Engineer: The target is an anti-sigma factor antagonist from Candidatus Cloacimonadota, possibly one domain of the full protein.
Target: MDLDFKKDNDIGIIKISGRLVVSNAREFKENINKYIEQSRFLVLDLTDMDYIDSLGLGSLINCYKSITENDGDLYIAGLQSKPKTLFQITKAYLIFSIFDNVEEAIASLKQKIFSAVSQS
Starting binder: MESEEELYRRAEAFAERVIEAIKSGKLGSLSEEEKDEGRALQHEVLRKINRPFAKEFAYFFLSLLQ

Computed backbone of the complex, before any changes:
Amino acid sequence: MDLDFKKDNDIGIIKISGRLVVSNAREFKENINKYIEQSRFLVLDLTDMDYIDSLGLGSLINCYKSITENDGDLYIAGLQSKPKTLFQITKAYLIFSIFDNVEEAIASLKQKIFSAVSQS
Amino acid sequence: MESEEELYRRAEAFAERVIEAIKSGKLGSLSEEEKDEGRALQHEVLRKINRPFAKEFAYFFLSLLQ
């Protein structure tokens, strides 16, 4: 598993490459905690994630819980067909906002942030 | 006796409750009794249901209740 992090203004973009599974879920958590400190609005770019198991998905849920408990949000982009099966059977697609690509996820999250700042 | 289909439907109904609790930020609102019931239910799925992806389903929800 490889993780890459970059910021686009207030949005942190985390790219997950390879496999997210029980054997590396702890490493994922440790890195994500650092990224959450830098941005509470995240896009997970899963374009190059080719596999996820139940414990790996549990780690994504925990990340989502941490972010939303701090009034942030987390969007998913580029979910591939094989990992998508697990999201469907676990109903995790009901939890996450899932976009076809990173650009759409960023645009939607920017609009959410702008609307929140513009209101009170 | 409960059929496999009825067992799986009960497991799915519990899963939907867990998902709603996560979405509302209230997973801690599940009592220990409810978590015990959920864990027992998912272990029954692992033991009795022989359909595609039932293991992945059960393991995921067990991981959320641990």
């Amino acid at each position: 598993m490889d993780l890459d992090f970059k910021k686009d203004n207030d949005i942190g973009i985390i790219k997950i490459s390879g496999r997210l599974v029980v054997s590396n879920a702890r490493e994922f958590k440790e890195n994500i905690n650092k990224y959450i400190e830098q941005s509470r609005f995240l896009v997970l770019d899963l374009t190059d994630m080719d596999y996820i198991d139940s414990l790996g998905l549990g780690s994504l849920i925990n990340c989502y819980k941490s972010i939303t408990e701090n009034d942030g949000d987390l969007y998913i982009a580029g979910l591939q067909s094989k990992p998508k099966t697990l999201f469907q059977i676990t109903k995790a697609y009901l939890i996450f906002s899932i976009f076809d690509n990173v650009e759409e996820a960023i645009a939607s999250l920017k609009q959410k942030i702008f609307s929140a700042v513009s209101q009170s | 006796m409960e059929s496999e289909e009825e067992l799986y439907r009960r497991a799915e109904a519990f899963a939907e409750r867990v998902i709603e609790a996560i979405k509302s930020g209230k997973l801690g609102s599940l009592s220990e009794e409810e978590k015990d019931e959920g864990r027992a239910l998912q272990h029954e799925v692992l033991r009795k249901i022989n359909r595609p992806f039932a293991k992945e389903f059960a393991y995921f929800f067990l991981s959320l209740l641990q």

Analyst: The structures and the binding outcomes discussed here are all computed; no laboratory affinity measurement supports any of them.

Engineer: The first mutant is Ile19Lys/Phe60Thr. Ile19 is on the binder's first helix, and Phe60 is on its third. What happens?

Analyst: It is predicted to bind much more weakly, so the starting design remains the incumbent. Ile19 had rested against target residues Lys91 and Ile95, while Phe60 touched Ser54, Leu57, Gly58, Ile61 and Thr90. The mutant's modelled pose is too uncertain to say what Lys19 or Thr60 touches. Losing two apolar side chains probably hurts, but the pair doesn't show which loss matters more.

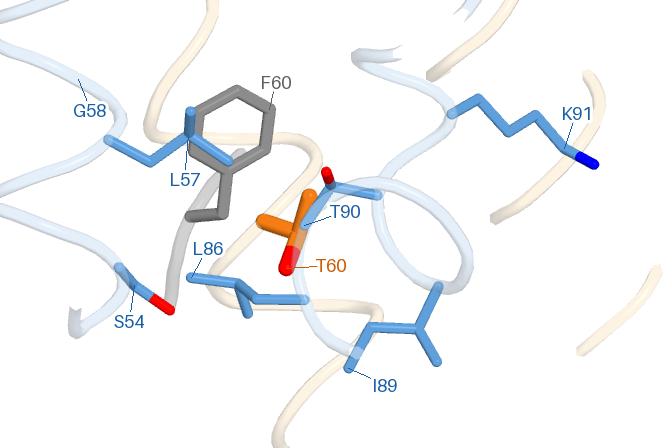
Binder mutation Phe60Thr laid onto the earlier design's pose, with the old side chain in gray, the new one in orange and target residues Ser54, Leu57, Gly58, Leu86, Ile89, Thr90 and Lys91 in blue. The close-ups each come from a single predicted structure, whose polar contacts are dashed; some don't hold up in repeat predictions, and the text doesn't count them.

Engineer: Now Phe60Tyr alone, on the starting design. It keeps the aromatic ring and adds a hydroxyl. Is that enough like phenylalanine?

Analyst: Apparently not: predicted binding is reduced. The incumbent's Phe60 sits among Ser54, Leu57, Gly58, Ile61 and Thr90 of the target, and the model gives no dependable placement for Tyr60. A plausible reason is that this largely apolar site has little use for an added polar group. The incumbent stays.

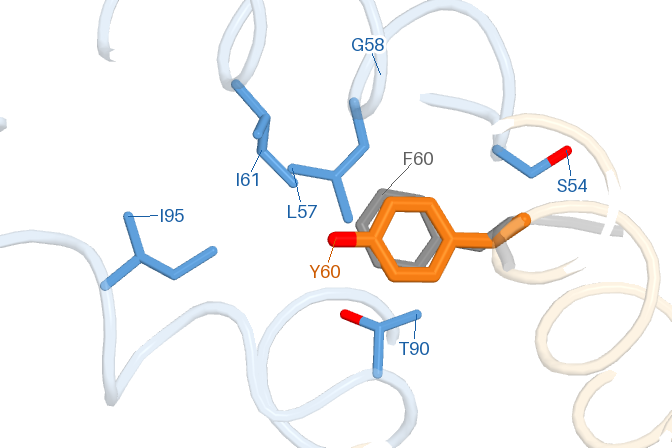
Binder mutation Phe60Tyr beside target residues Ser54, Leu57, Gly58, Ile61, Thr90 and Ile95.

Engineer: What about Phe60Asp/Ser63Thr? Both positions are on helix 3, and Ser63 lies at the edge of the contact area.

Analyst: This mutant is predicted to be strongly deleterious, and it is set aside. Phe60 had its broad apolar contact to lose, whereas Ser63 only grazed target residues Ser54, Leu55 and Gly58. Neither replacement has a trustworthy modelled position. A negative charge in place of Phe60 is the likelier problem, though the double mutant can't prove it.

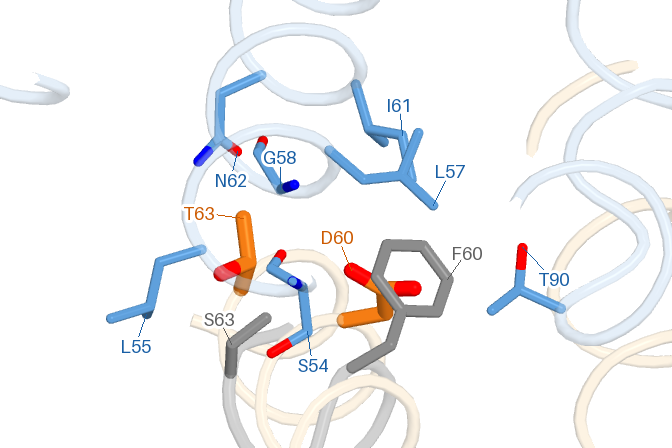
Binder mutations Phe60Asp and Ser63Thr, with target residues Ser54, Leu55, Leu57, Gly58, Ile61, Asn62 and Thr90.

Engineer: Next, Glu16Leu/Glu56Lys, which removes one acidic side chain from helix 1 and reverses the charge of another on helix 3.

Analyst: The modelled interaction gets weaker, so the incumbent is kept. Glu16 had lain against the target's Lys91. Glu56 had touched Leu86, while its backbone hydrogen-bonded to Ser54. With no reliable pose for the mutant, the contacts can't say which mutation is responsible.

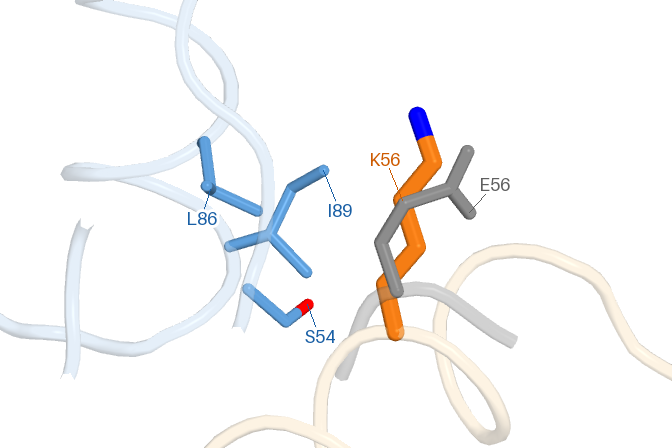
Binder mutation Glu56Lys near target residues Ser54, Leu86 and Ile89.

Engineer: Then Ile22Asp/Leu64Tyr. Ile22 is on helix 1 and Leu64 is near the end of helix 3. Both touch the target's Ile61.

Analyst: Predicted binding is again reduced, and nothing is carried forward. Ile22 also contacted Tyr64 and Ile95 of the target, so Asp22 puts a charge where the incumbent has an apolar side chain. That is a reasonable suspect, but Leu64Tyr changed at the same time and the new pose is unclear, so the blame can't be divided.

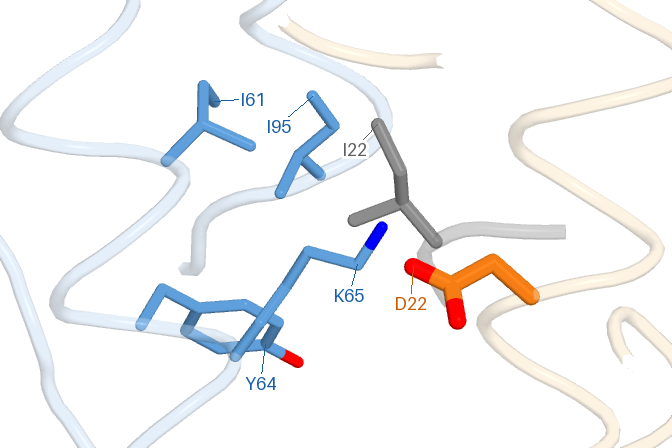
Binder mutation Ile22Asp near target residues Ile61, Tyr64, Lys65 and Ile95.

Engineer: Phe53Met is a single mutation on helix 3. Phe53 lies against Thr85 and Ile89 of the target. Can a flexible apolar side chain replace the ring?

Analyst: It is predicted to be tolerated, with binding essentially unchanged. Met53 keeps the contact with Ile89 but loses the one with Thr85. Nearby, the Glu56 side chain gains a hydrogen bond to the target's Ser54 and gives up its contact with Leu86. Met53 is still apolar, which may be why the swap costs so little. With no gain to bank, the starting design continues.

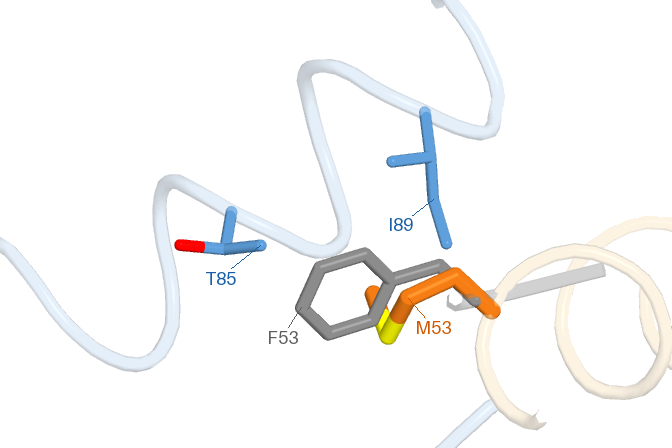
Binder mutation Phe53Met beside target residues Thr85 and Ile89.

Engineer: Phe61Tyr also adds a hydroxyl to an aromatic ring on helix 3, this time where the ring rests on the target's Thr90.

Analyst: This mutant is predicted to bind far more tightly, and it becomes the incumbent. Tyr61 keeps the contact with Thr90, and its side chain adds a hydrogen bond to that residue's backbone, a likely source of the gain. Elsewhere, the Lys23 side chain now hydrogen-bonds to the backbone of the target's Leu94, while the contacts from Glu16 to Lys91 and from Phe53 to Thr85 disappear.

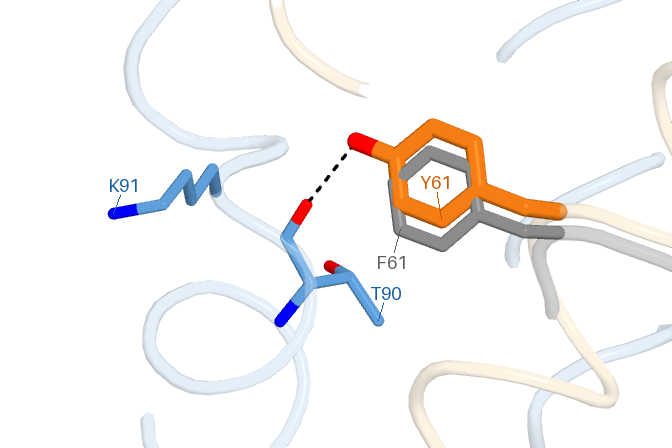
Binder mutation Phe61Tyr near target residues Thr90 and Lys91.

Engineer: With Tyr61 in place, consider Glu12Met/Ile22Leu, both on helix 1. Glu12 now forms a salt bridge with the target's Lys91, and Ile22 touches Ile61, Tyr64, Lys65 and Ile95.

Analyst: The pair is predicted to be severely damaging, so the Tyr61 design stands. Met12 still touches Lys91 but has no charge for a salt bridge, which may account for part of the loss. Leu22 keeps its contacts except the one with Tyr64. The Glu56 side chain gains a hydrogen bond to the backbone of Ser54, without rescuing the mutant. The separate costs remain unknown.

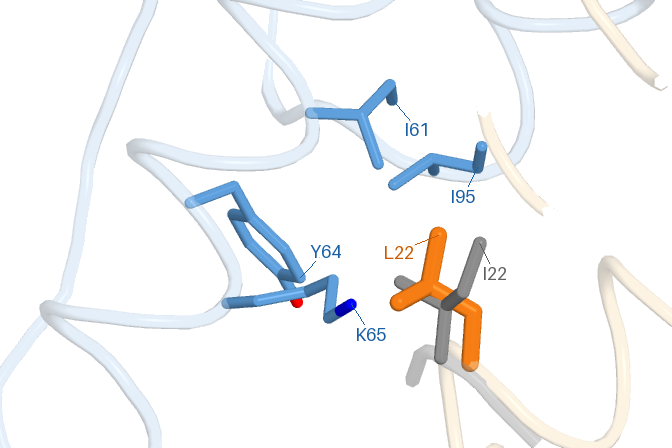
Binder mutation Ile22Leu among target residues Ile61, Tyr64, Lys65 and Ile95.

Engineer: Tyr59Asp is on helix 3, where Tyr59 has only marginal contact with the target's Ser54. Does such a peripheral position matter?

Analyst: In this background, the mutation is predicted to be deleterious, and the incumbent is unchanged. Asp59 has the same marginal contact with Ser54. Other contacts shift: Glu16 gains a salt bridge with Lys91 and Phe53 regains Thr85, but Glu12 no longer rests against Lys91 and Lys23 loses its hydrogen bond to Leu94. This mixture doesn't clearly explain the result.

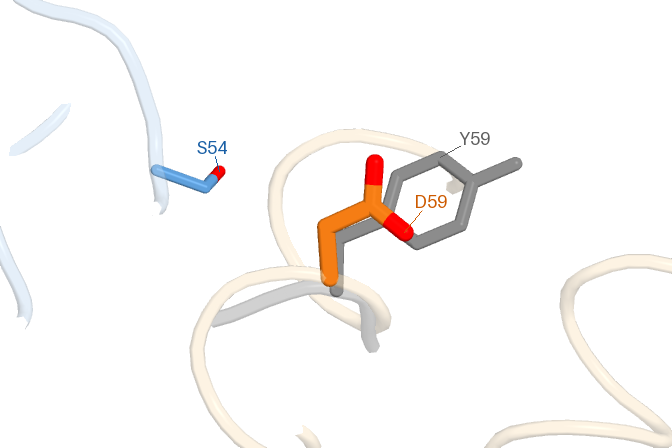
Binder mutation Tyr59Asp beside target residue Ser54.

Engineer: And Phe57Leu? Phe57 is on helix 3 and rests on the target's Ile89. Leucine is apolar too, but smaller and without a ring.

Analyst: The modelled interaction gets much weaker, and the mutant is dropped. Leu57 has no dependable modelled pose, so its actual contacts can't be described. The inference is that the aromatic ring fills space at this position that leucine can't.

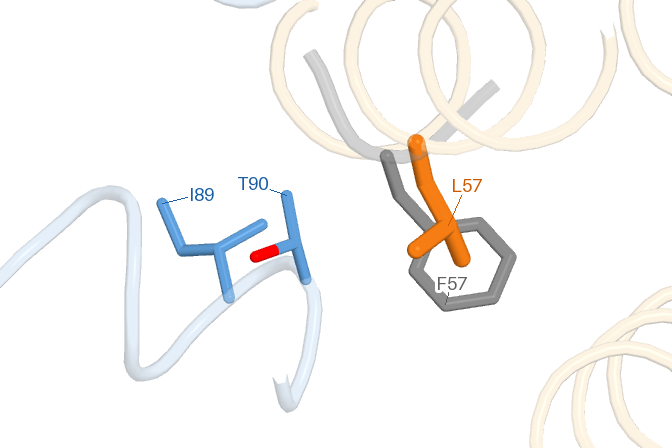
Binder mutation Phe57Leu near target residues Ile89 and Thr90.

Engineer: Glu12Arg reverses the charge at the helix 1 position facing the target's Lys91. Could arginine find another partner?

Analyst: It does find one, yet predicted binding is greatly reduced. The Arg12 side chain hydrogen-bonds to the backbone of the target's Ile89, and the binder's Glu16 takes up a salt bridge with Lys91. Even so, Arg12 places a positive charge close to positive Lys91, and that repulsion probably outweighs the new bonds. Glu12 stays in the incumbent.

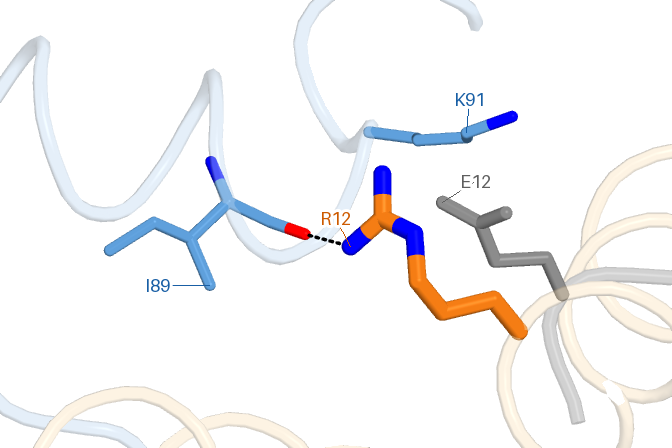
Binder mutation Glu12Arg near target residues Ile89 and Lys91.

Engineer: Leu64Phe, back on helix 3, puts a larger apolar side chain against the target's Ile61.

Analyst: It is predicted to bind more weakly, so Leu64 is retained. Phe64 still touches Ile61, and Glu16 even gains both contact and a salt bridge with Lys91. The listed contacts therefore don't explain the loss; a poorer fit for the bulkier ring is possible but not shown.

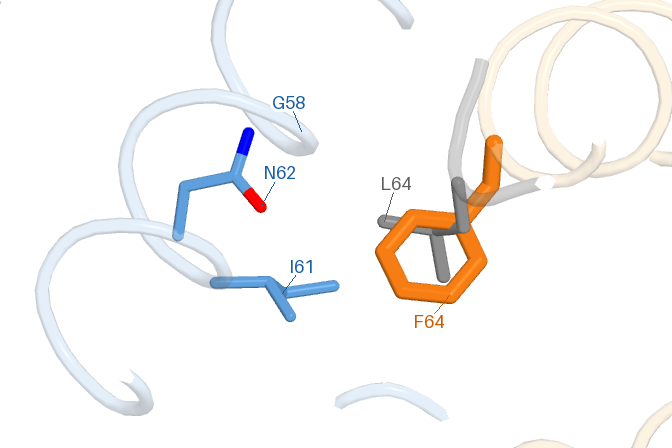
Binder mutation Leu64Phe near target residues Gly58, Ile61 and Asn62.

Engineer: Tyr61Gln tests the incumbent's own tyrosine. Glutamine is polar and can hydrogen-bond, but it has no ring.

Analyst: The change is predicted to be highly damaging. Gln61 hardly reaches Thr90, losing both the close contact and the hydrogen bond to its backbone. Glu16 gains contact and a salt bridge with Lys91, but Ile22 loses Ile95. Glu56 exchanges its backbone hydrogen bond to Ser54 for one from its side chain to Ser54's backbone. Polarity without the aromatic ring seems insufficient here, so Tyr61 stays.

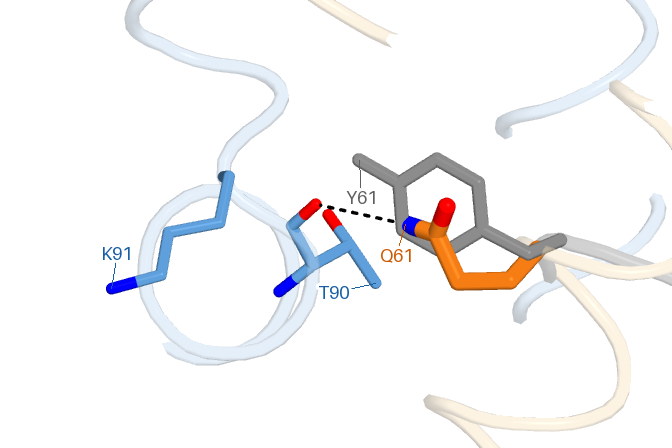
Binder mutation Tyr61Gln beside target residues Thr90 and Lys91.

Engineer: Glu56Ala/Ser63Phe trims one helix 3 side chain and enlarges another. Glu56 has both backbone and side-chain hydrogen bonds to Ser54, plus contact with Leu86. Which way does the balance fall?

Analyst: Predicted binding is improved, and this mutant becomes the new incumbent, with Tyr61 retained. Ala56 keeps the backbone hydrogen bond to Ser54 but loses the side-chain bond and the contact with Leu86. Phe63 replaces serine's marginal contacts with firm contact against Gly58. That added apolar surface may help, but the two mutations aren't separated.

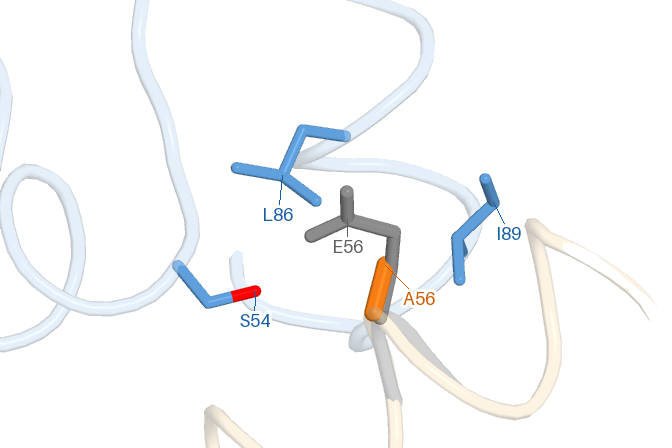
Binder mutation Glu56Ala near target residues Ser54, Leu86 and Ile89.

Engineer: On that new background, take Lys23Arg/Ser24Ala, both on helix 1. Lys23 bonds to Leu94's backbone and touches Ile95; Ser24 has no lasting contact with the target.

Analyst: The pair is predicted to be neutral, so the incumbent doesn't change. The Arg23 side chain moves the hydrogen bond to the backbone of Ile95 and still touches that residue, while Ala24 remains uninvolved. Arginine probably serves much as lysine does, being long and positively charged as well.

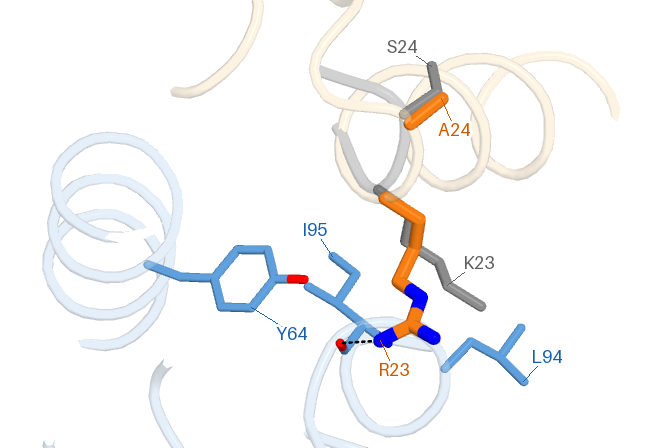
Binder mutations Lys23Arg and Ser24Ala near target residues Tyr64, Leu94 and Ile95.

Engineer: Does Tyr59Asp behave differently now that Ala56 and Phe63 are present?

Analyst: Yes, here it is predicted to be tolerated, with no clear change in binding. Both Tyr59 and Asp59 only skim the target's Ser54, and no other contact changes are noted. The effect of this mutation seems to depend on the background, though the contacts don't reveal why. Tyr59 is kept.

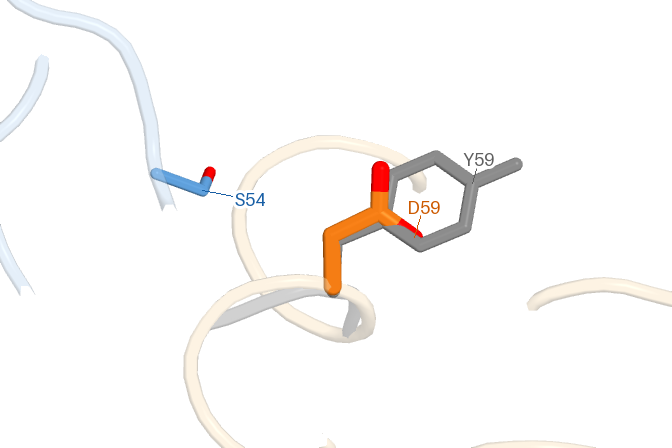
Binder mutation Tyr59Asp beside target residue Ser54, in the background containing Ala56 and Phe63.

Engineer: Ile19Ala shortens an apolar side chain on helix 1. Ile19 touches Lys91, Leu94 and Ile95 of the target. How much of it is needed?

Analyst: More than alanine provides: the mutant is predicted to bind more weakly. Ala19 keeps Leu94 and Ile95 but loses Lys91. Glu16 gains contact with Leu94, while Lys23 loses its hydrogen bond to that residue's backbone. The smaller side chain probably leaves part of the site uncovered, so the incumbent keeps Ile19.

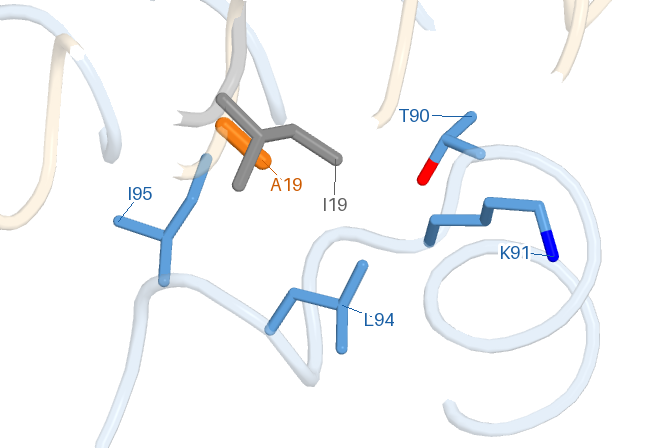
Binder mutation Ile19Ala among target residues Thr90, Lys91, Leu94 and Ile95.

Engineer: Finally, Glu16Lys reverses a charge on helix 1. In the incumbent, Glu16 only brushes the target's Lys91.

Analyst: Predicted binding is unchanged. Lys16 has no lasting contact with the target, so little is lost, and probably little repulsion arises. The incumbent keeps Glu16.

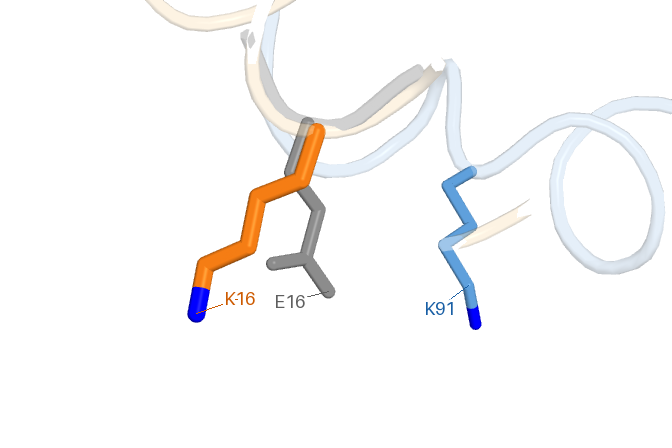
Binder mutation Glu16Lys near target residue Lys91.

Engineer: Which design is the overall best, then?

Analyst: The one combining Phe61Tyr, Glu56Ala and Ser63Phe. It is predicted to bind far more tightly than the starting design, and its modelled interface is confident.
Best design: MESEEELYRRAEAFAERVIEAIKSGKLGSLSEEEKDEGRALQHEVLRKINRPFAKAFAYFYLFLLQ

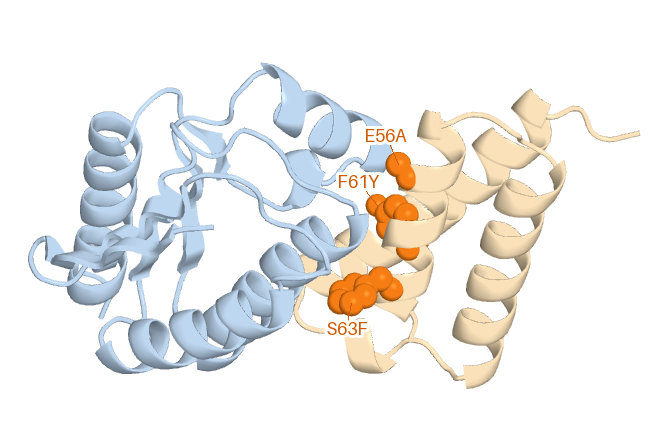
The whole complex, with the target in pale blue, the binder in pale orange and the side chains that differ from the starting design shown as orange spheres.

Engineer: What does this target want from a binder?

Analyst: The predictions favor two binder helices that cover the target's apolar surface and add a few well-placed polar contacts. On helix 3, position 60 favors phenylalanine against Leu57, Gly58, Ile61 and Thr90; tyrosine alone weakens predicted binding, and the mutants with threonine or aspartate do worse still. Position 61 favors tyrosine, whose ring and hydroxyl both engage Thr90. Phenylalanine is preferred over leucine at 57, while 53 accepts phenylalanine or methionine against Ile89. Leucine is the safer choice at 64.

On helix 1, position 19 favors isoleucine over alanine. Apolar isoleucine also looks suitable at 22, although its replacements were only tried in pairs. Position 12 favors glutamate facing Lys91, and a positive charge there should be avoided. Position 23 can carry lysine or arginine.

The gain from Ala56 with Phe63 belongs to the pair: the backbone bond to Ser54 survives without the glutamate side chain, and Phe63 adds contact with Gly58. Position 16 tolerates charge reversal in the best design, and the effect of aspartate at 59 depends on the background. Above all, the predictions advise against placing polar or charged groups at 60, or giving up the ring at 57 or 61. An extra hydrogen bond or salt bridge elsewhere doesn't reliably make up for such losses.